The target is a fibronectin type-III domain-containing protein from Odontellaceae.

Target sequence: MAPGKPPKPAFVESTETVLTVEFSPLEDDSIESYDLCWKEYPRTWEDAEQSVTIEKAKFSGKKKVKAEAEDLTPGTTYTIRLVAKDGAGTRGEPGEELIVDTDSVSCGPKKSSCTIS

Starting minibinder sequence: NLLILYFIYKRERAKYKRLLYQTLEQIKQAKAEGTPESEREIIILMILFEEYLFMVRFYRQQIREVKRAYKAALAQ

Structure prediction before any mutation:
Amino acid sequence: MAPGKPPKPAFVESTETVLTVEFSPLEDDSIESYDLCWKEYPRTWEDAEQSVTIEKAKFSGKKKVKAEAEDLTPGTTYTIRLVAKDGAGTRGEPGEELIVDTDSVSCGPKKSSCTIS
Amino acid sequence: NLLILYFIYKRERAKYKRLLYQTLEQIKQAKAEGTPESEREIIILMILFEEYLFMVRFYRQQIREVKRAYKAALAQ
Repeated sequence: MAPGKPPKPAFVESTETVLTVEFSPLEDDSIESYDLCWKEYPRTWEDAEQSVTIEKAKFSGKKKVKAEAEDLTPGTTYTIRLVAKDGAGTRGEPGEELIVDTDSVSCGPKKSSCTIS
Repeated sequence: NLLILYFIYKRERAKYKRLLYQTLEQIKQAKAEGTPESEREIIILMILFEEYLFMVRFYRQQIREVKRAYKAALAQ
């Protein structure tokens, strides 16, 4: 019927504008896509959700899949979750939320006069 | 034509994404300089950064809507 609840995404790495996560796809061949969903804390999902769709070609037959939340604001706390969808477009229950921050903007690498600990 | 719109929106998003990252790099360089002139420049650059980020997000949404409309047209 509806796809199962996906796992909580695991944090991989961050930049000022990108958060990279990974997850293990569900063992359910009816799943045709996942949405990686994100929003800024403390906005609601209804007001602030953004997402990217991960099509079956990217996750079929793989134990782990990496995905990116892009176009993010630097130095900002984000909430990230996954939702699986079947071929009929039915959304399953959202997975558990990951809460992570993007990097703040720092000094450029070519200027050694800037002190960074 | 949905296909033409899709490629136009992808091109526009790519353009603003390049501008966004160029601006981010300029902010980092200005922060490293630490002069009064560079501090004034950072204010202007952050305004541009926010504008480019808005445009990148805007075209991302347009691309999603065009893809949805195209899939709906194919399912008929």

All structures here are computed, and every effect on binding is a prediction drawn from them, not a measurement.

## Design 1: positions 29 and 31

The binder receives tyrosine in place of Gln29 and isoleucine in place of Lys31, both in helix 1. Gln29 grazes target Gly108, while Lys31 hydrogen-bonds to the Val105 backbone and packs against Val105 and Cys107. Predicted binding is reduced, and the starting design remains the incumbent. Tyr29 finds no steady partner, Ile31 only brushes target Cys114, and the binder shifts, losing its Arg13 salt bridge to Glu70. Either mutation could be responsible.

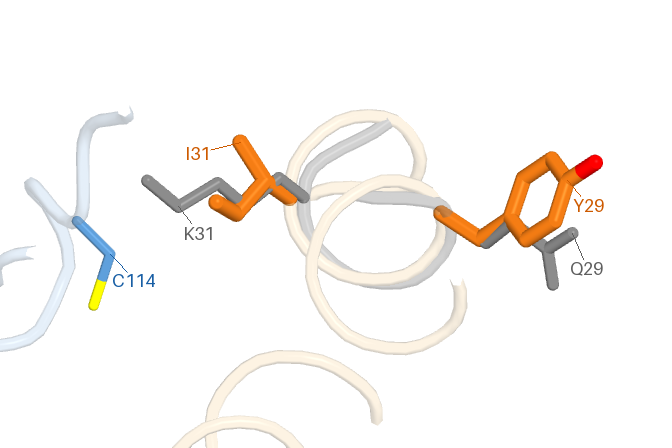
Isoleucine in place of Lys31 and tyrosine in place of Gln29, with target Cys114; old side chains are gray, new ones orange and target residues blue. The close-ups each come from a single predicted structure, whose polar contacts are dashed; some don't hold up in repeat predictions, and the text doesn't count them.

## Design 2: position 56

Helix 2 takes alanine in place of Val56, which rests against target Asp71. Predicted affinity increases, making this the incumbent. Ala56 hardly reaches Asp71 and binder Tyr21 loses its hydrogen bond to Thr17, but binder Leu53 now packs against target Leu72. The smaller side chain may let the helix settle more comfortably.

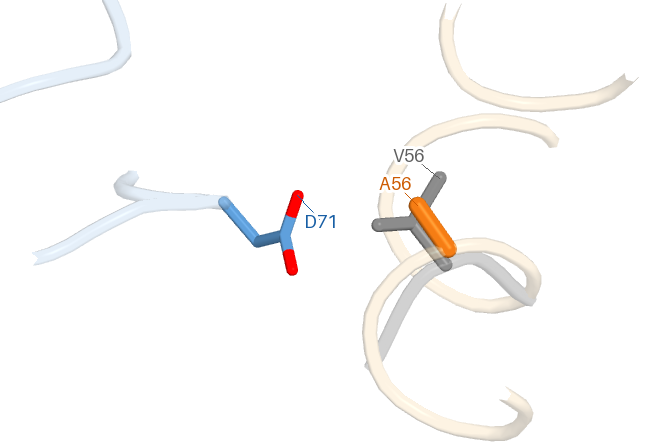
Alanine in place of Val56, with target Asp71.

## Design 3: position 60

This design has tyrosine in place of Arg60, a helix 2 residue that lies against target Trp38, hydrogen-bonds to Gln50 and forms a salt bridge with Asp71. Predicted affinity is far lower, and the mutation is dropped. No reliable pose emerges, probably because a rigid, neutral ring cannot replace arginine's charge and reach.

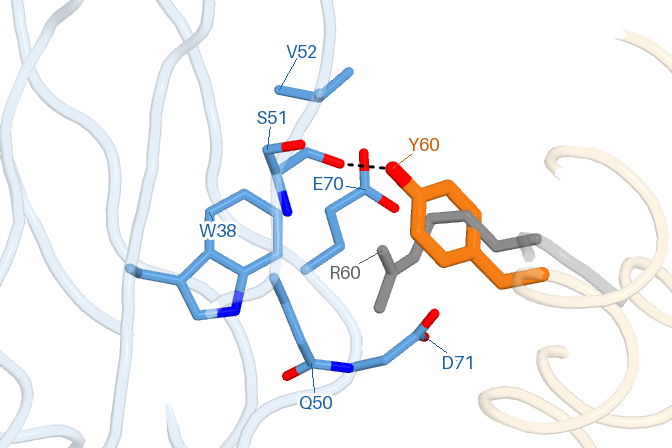
Tyrosine in place of Arg60, with target Trp38, Gln50 and Asp71.

## Design 4: position 13

Helix 1 carries lysine in place of Arg13, which forms salt bridges with target Glu70 and Asp71. Predicted binding is essentially unchanged, and the incumbent keeps arginine. Lysine makes the same bridges, suggesting that either positive side chain can serve here.

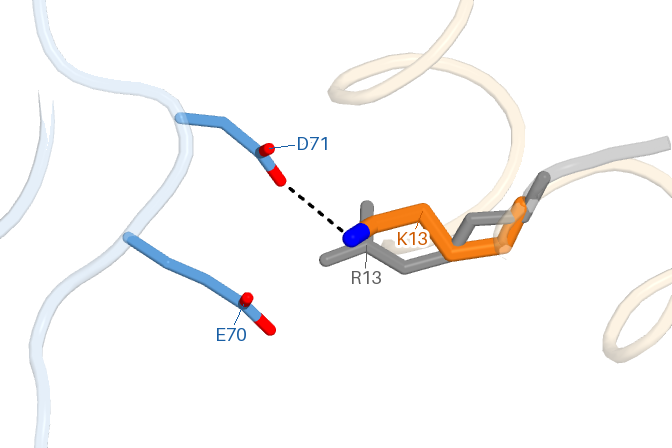
Lysine in place of Arg13, with target Glu70 and Asp71.

## Design 5: position 24

The mutation is phenylalanine in place of Leu24, which packs from helix 1 against target Glu16 and Val105. The design is predicted to bind much more weakly and is set aside. Its placement is uncertain; the ring may be too bulky for the space leucine fills.

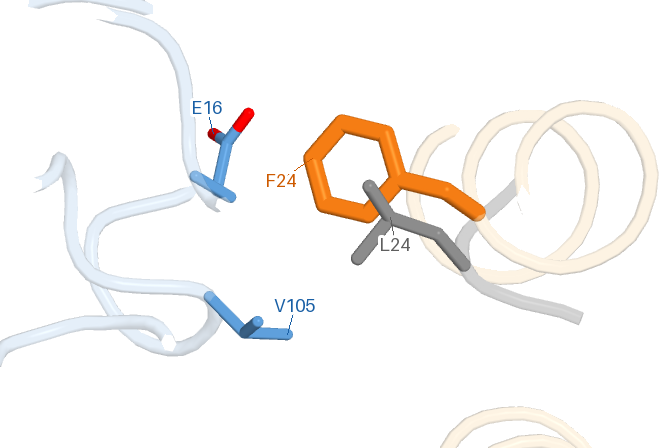
Phenylalanine in place of Leu24, with target Glu16 and Val105.

## Design 6: position 17

Here helix 1 has glutamate in place of Lys17, a salt-bridge partner of target Glu70. Predicted affinity decreases sharply, so lysine stays. The complex has no dependable pose, plausibly because attraction to Glu70 becomes repulsion.

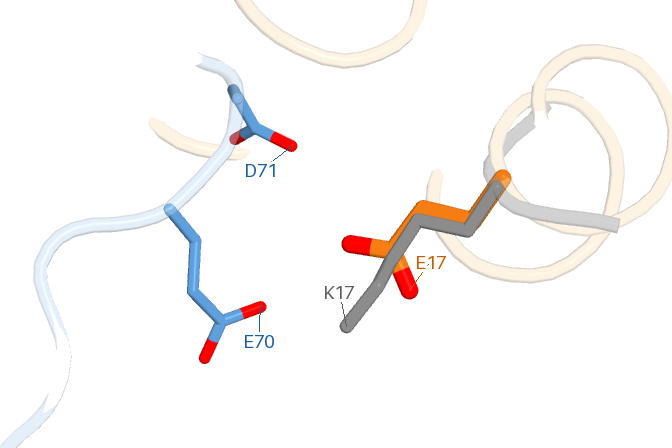
Glutamate in place of Lys17, with target Glu70 and Asp71.

## Design 7: position 13

The binder takes glutamate in place of Arg13, which pairs with target Glu70 and Asp71. This is predicted to diminish binding greatly and is not kept. No convincing pose results. Since lysine alone is tolerated, this acidic patch appears to need a positive partner.

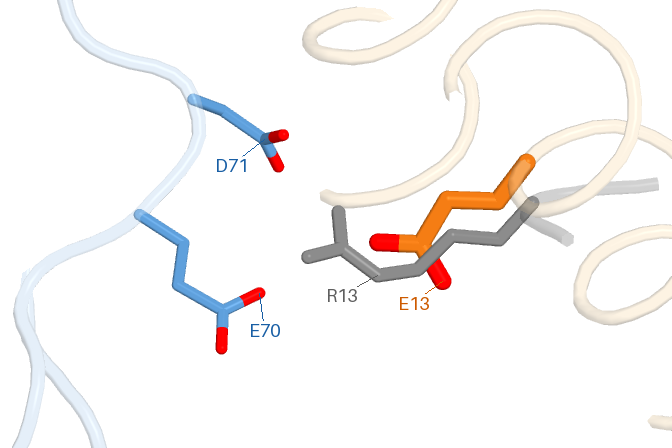
Glutamate in place of Arg13, with target Glu70 and Asp71.

## Design 8: position 49

Helix 2 receives tyrosine in place of Phe49, whose ring rests on target Thr17 and Pro74. Predicted binding is severely reduced, and the incumbent stands. The pose is unresolved. Tyrosine adds only a hydroxyl, which may crowd the site or be buried without a hydrogen-bond partner.

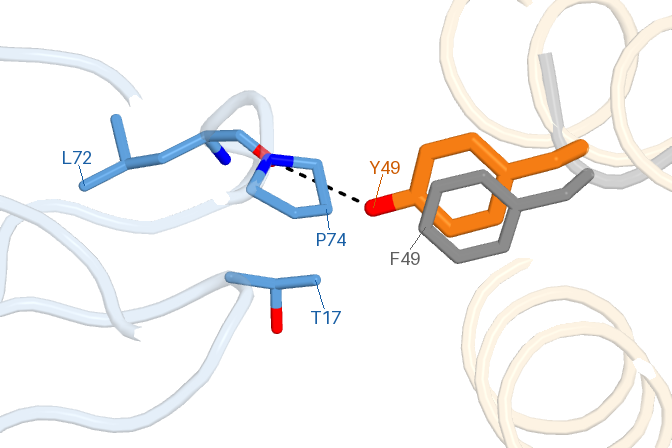
Tyrosine in place of Phe49, with target Thr17, Leu72 and Pro74.

## Design 9: positions 24 and 57

This design combines lysine in place of Leu24 with lysine in place of Arg57. Leu24 contacts target Glu16 and Val105; Arg57, in helix 2, lies against Asp71 and hydrogen-bonds to its backbone and to Thr73. Predicted affinity is much lower, and neither mutation is retained. The binder cannot be placed reliably. A charge beside nonpolar Val105 or the loss of arginine's hydrogen bonds could each contribute.

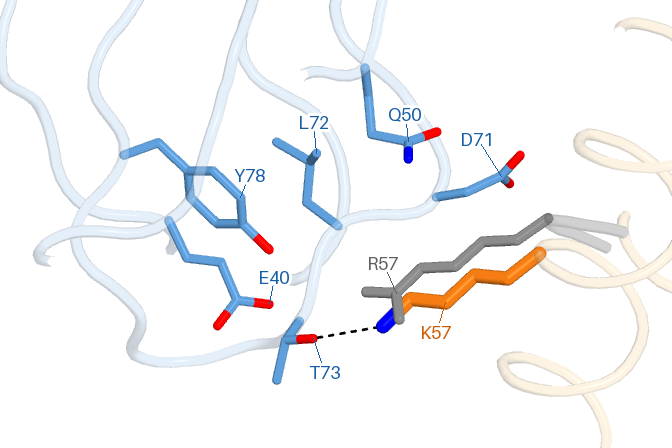
Lysine in place of Arg57, with target Gln50, Asp71 and Thr73.

## Design 10: position 60

The binder has leucine in place of Arg60, the residue engaging target Trp38, Gln50 and Asp71. Predicted affinity decreases steeply, so arginine remains. Leu60 only skims Asp71, and binder Leu53 leaves Leu72; new contacts with target Val105 and Ser51 do not compensate. As with tyrosine, losing the long, charged side chain is the likely cost.

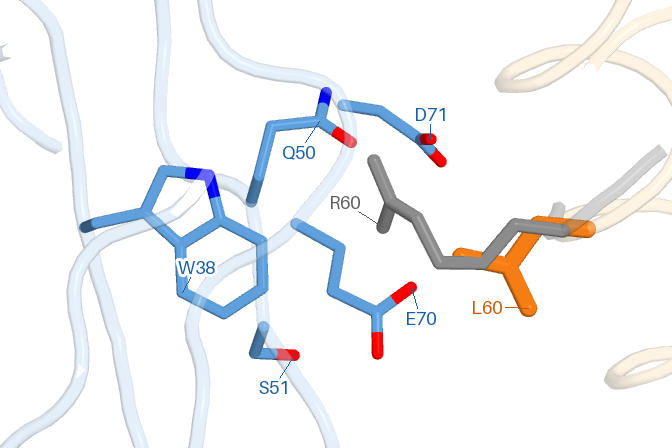
Leucine in place of Arg60, with target Trp38, Gln50 and Asp71.

## Design 11: positions 42 and 53

Helix 2 carries leucine in place of Ile42, which has no lasting target contact, and glutamine in place of Leu53, which packs against target Asp71 and Leu72. The pair is predicted to diminish binding greatly and is discarded. No trustworthy pose is found. A polar amide may suit Leu72 poorly, although an effect from position 42 cannot be excluded.

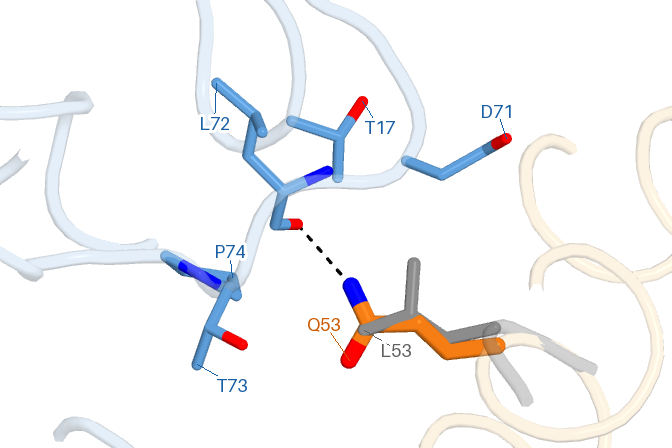
Glutamine in place of Leu53, with target Asp71 and Leu72.

## Design 12: position 46

The mutation is leucine in place of Met46, a helix 2 residue that just reaches target Ile116. Predicted affinity is about the same, and methionine stays. Leu46 makes no steady contact, so the original touch probably contributes little.

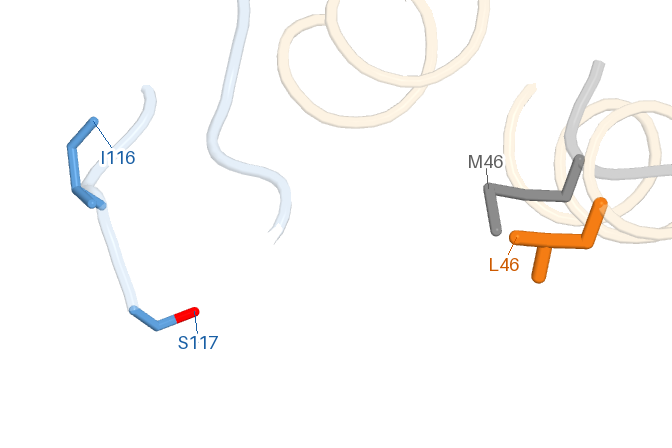
Leucine in place of Met46, with target Ile116 and Ser117.

## Design 13: positions 17 and 57

The binder takes tyrosine in place of Lys17, which pairs with target Glu70, and glutamate in place of Arg57, which hydrogen-bonds to Thr73 and the Asp71 backbone. It is predicted to bind far more weakly, leaving the incumbent in place. The pose is uncertain. Both mutations remove positive charge from an acidic region, but their effects cannot be separated.

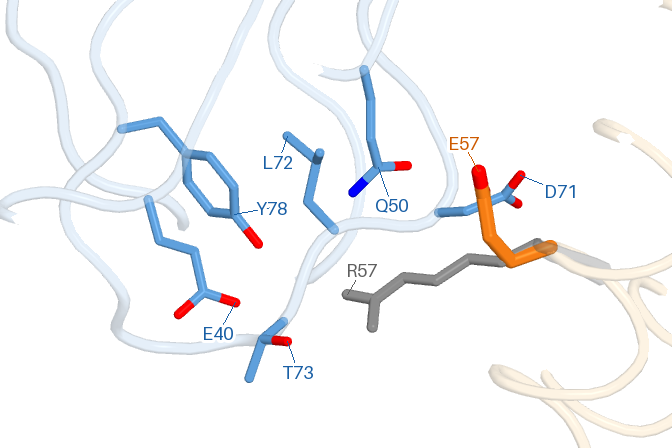
Glutamate in place of Arg57, with target Glu40, Asp71 and Thr73.

## Design 14: position 31

Helix 1 has arginine in place of Lys31, which in the incumbent hydrogen-bonds to the target's Val105 backbone and packs against Cys107 and Cys114. Predicted binding is reduced, and the mutation is rejected. Arg31 keeps only the Cys107 contact, suggesting that its broad, charged tip fits this largely nonpolar site poorly.

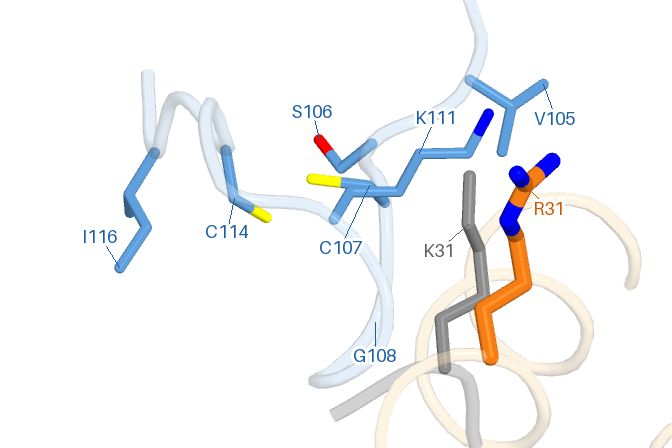
Arginine in place of Lys31, with target Val105, Cys107 and Cys114.

## Design 15: position 64

Helix 2 receives lysine in place of Arg64, which hydrogen-bonds to Ser51 and Thr53 on a target strand. Predicted affinity is higher, and this design becomes the incumbent. Lys64 gives up Thr53 but bonds to both the backbone and side chain of Ser51. A smaller tip may approach the strand more easily.

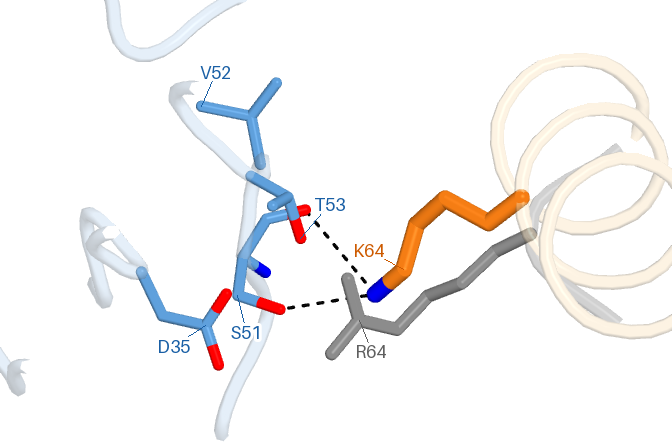
Lysine in place of Arg64, with target Ser51 and Thr53.

## Design 16: positions 31 and 64

This design pairs methionine in place of Lys31 with glutamine in place of Lys64. Lys31 touches target Val105 and Cys107, hydrogen-bonding to the former's backbone, while Lys64 bonds to Ser51. Predicted binding is improved, and both mutations enter the incumbent. Met31 loses the hydrogen bond but nestles among target Val105, Ser106, Cys107, Cys114, Thr115 and Ile116. Gln64 retains the bond to the Ser51 backbone, and binder Arg57 trades its Thr73 bond for packing against Gln50. Broader nonpolar packing is a plausible cause, though neither mutation is tested alone.

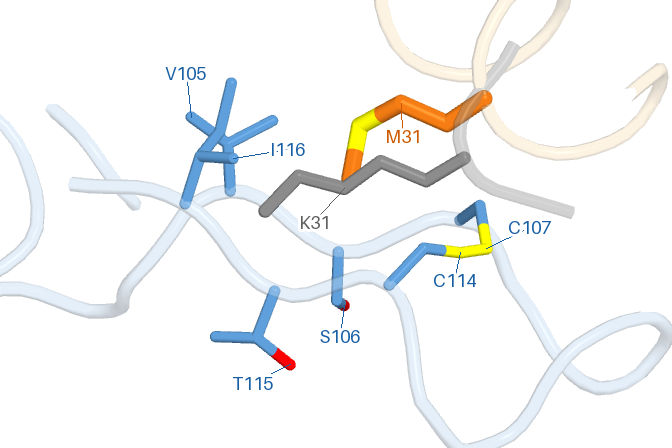
Methionine in place of Lys31, with target Val105, Cys107, Cys114 and Ile116.

## Design 17: positions 4 and 13

Helix 1 carries methionine in place of Ile4, which makes no steady target contact, and lysine in place of Arg13, the partner of target Glu70 and Asp71. Predicted affinity decreases greatly, and both are dropped. The binder adopts a different pose, with Lys13 near the like charge of target Arg43 and Met4 still unengaged. Lys13 alone is tolerated in an earlier background, and the contacts do not explain the rearrangement.

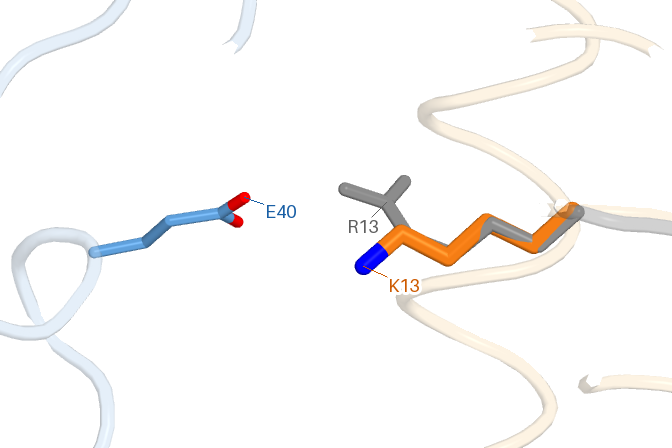
Lysine in place of Arg13, with target Glu40.

## Design 18: position 53

The mutation is isoleucine in place of Leu53, which lies against target Asp71 and Leu72. Predicted binding is effectively unchanged, and leucine is retained. Ile53 touches Asp71 but not Leu72, suggesting some tolerance for hydrophobic shape.

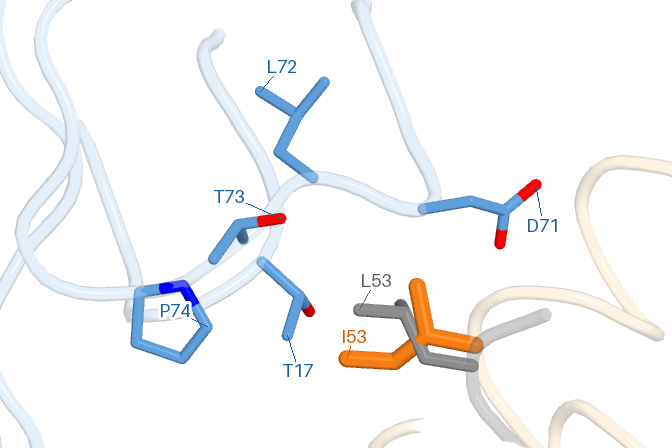
Isoleucine in place of Leu53, with target Asp71 and Leu72.

## What the predictions favor

Design 16 is the best overall, with methionine in place of Lys31, alanine in place of Val56 and glutamine in place of Arg64. It has a confidently modeled interface and is predicted to bind far more tightly than the starting design.

Final sequence: NLLILYFIYKRERAKYKRLLYQTLEQIKQAMAEGTPESEREIIILMILFEEYLFMARFYRQQIQEVKRAYKAALAQ

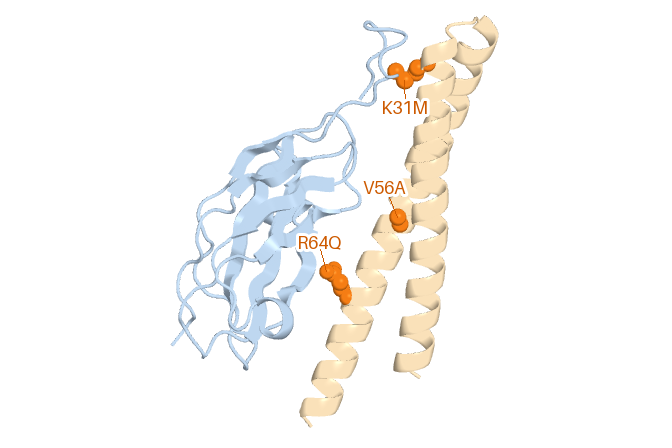
The final complex, with the target pale blue, the binder pale orange and side chains that differ from the start as orange spheres.

The predictions favor positive charge around target Glu70 and Asp71, supplied by binder Arg13, Lys17 and Arg60. Arg57 adds a hydrogen bond to the Asp71 backbone, though it is never varied alone.

The hydrophobic contacts appear to need a close fit: leucine at binder position 24 against target Val105, phenylalanine at 49 against Pro74, and leucine or isoleucine at 53 beside Asp71. Small alanine is preferred to valine at 56. Flexible, nonpolar methionine at 31, among target Val105, Cys107, Cys114 and Ile116, is favored together with glutamine at 64, which hydrogen-bonds to the Ser51 backbone.

The models argue against glutamate at binder positions 13 and 17, neutral residues at 60, phenylalanine at 24, tyrosine at 49 and arginine at 31.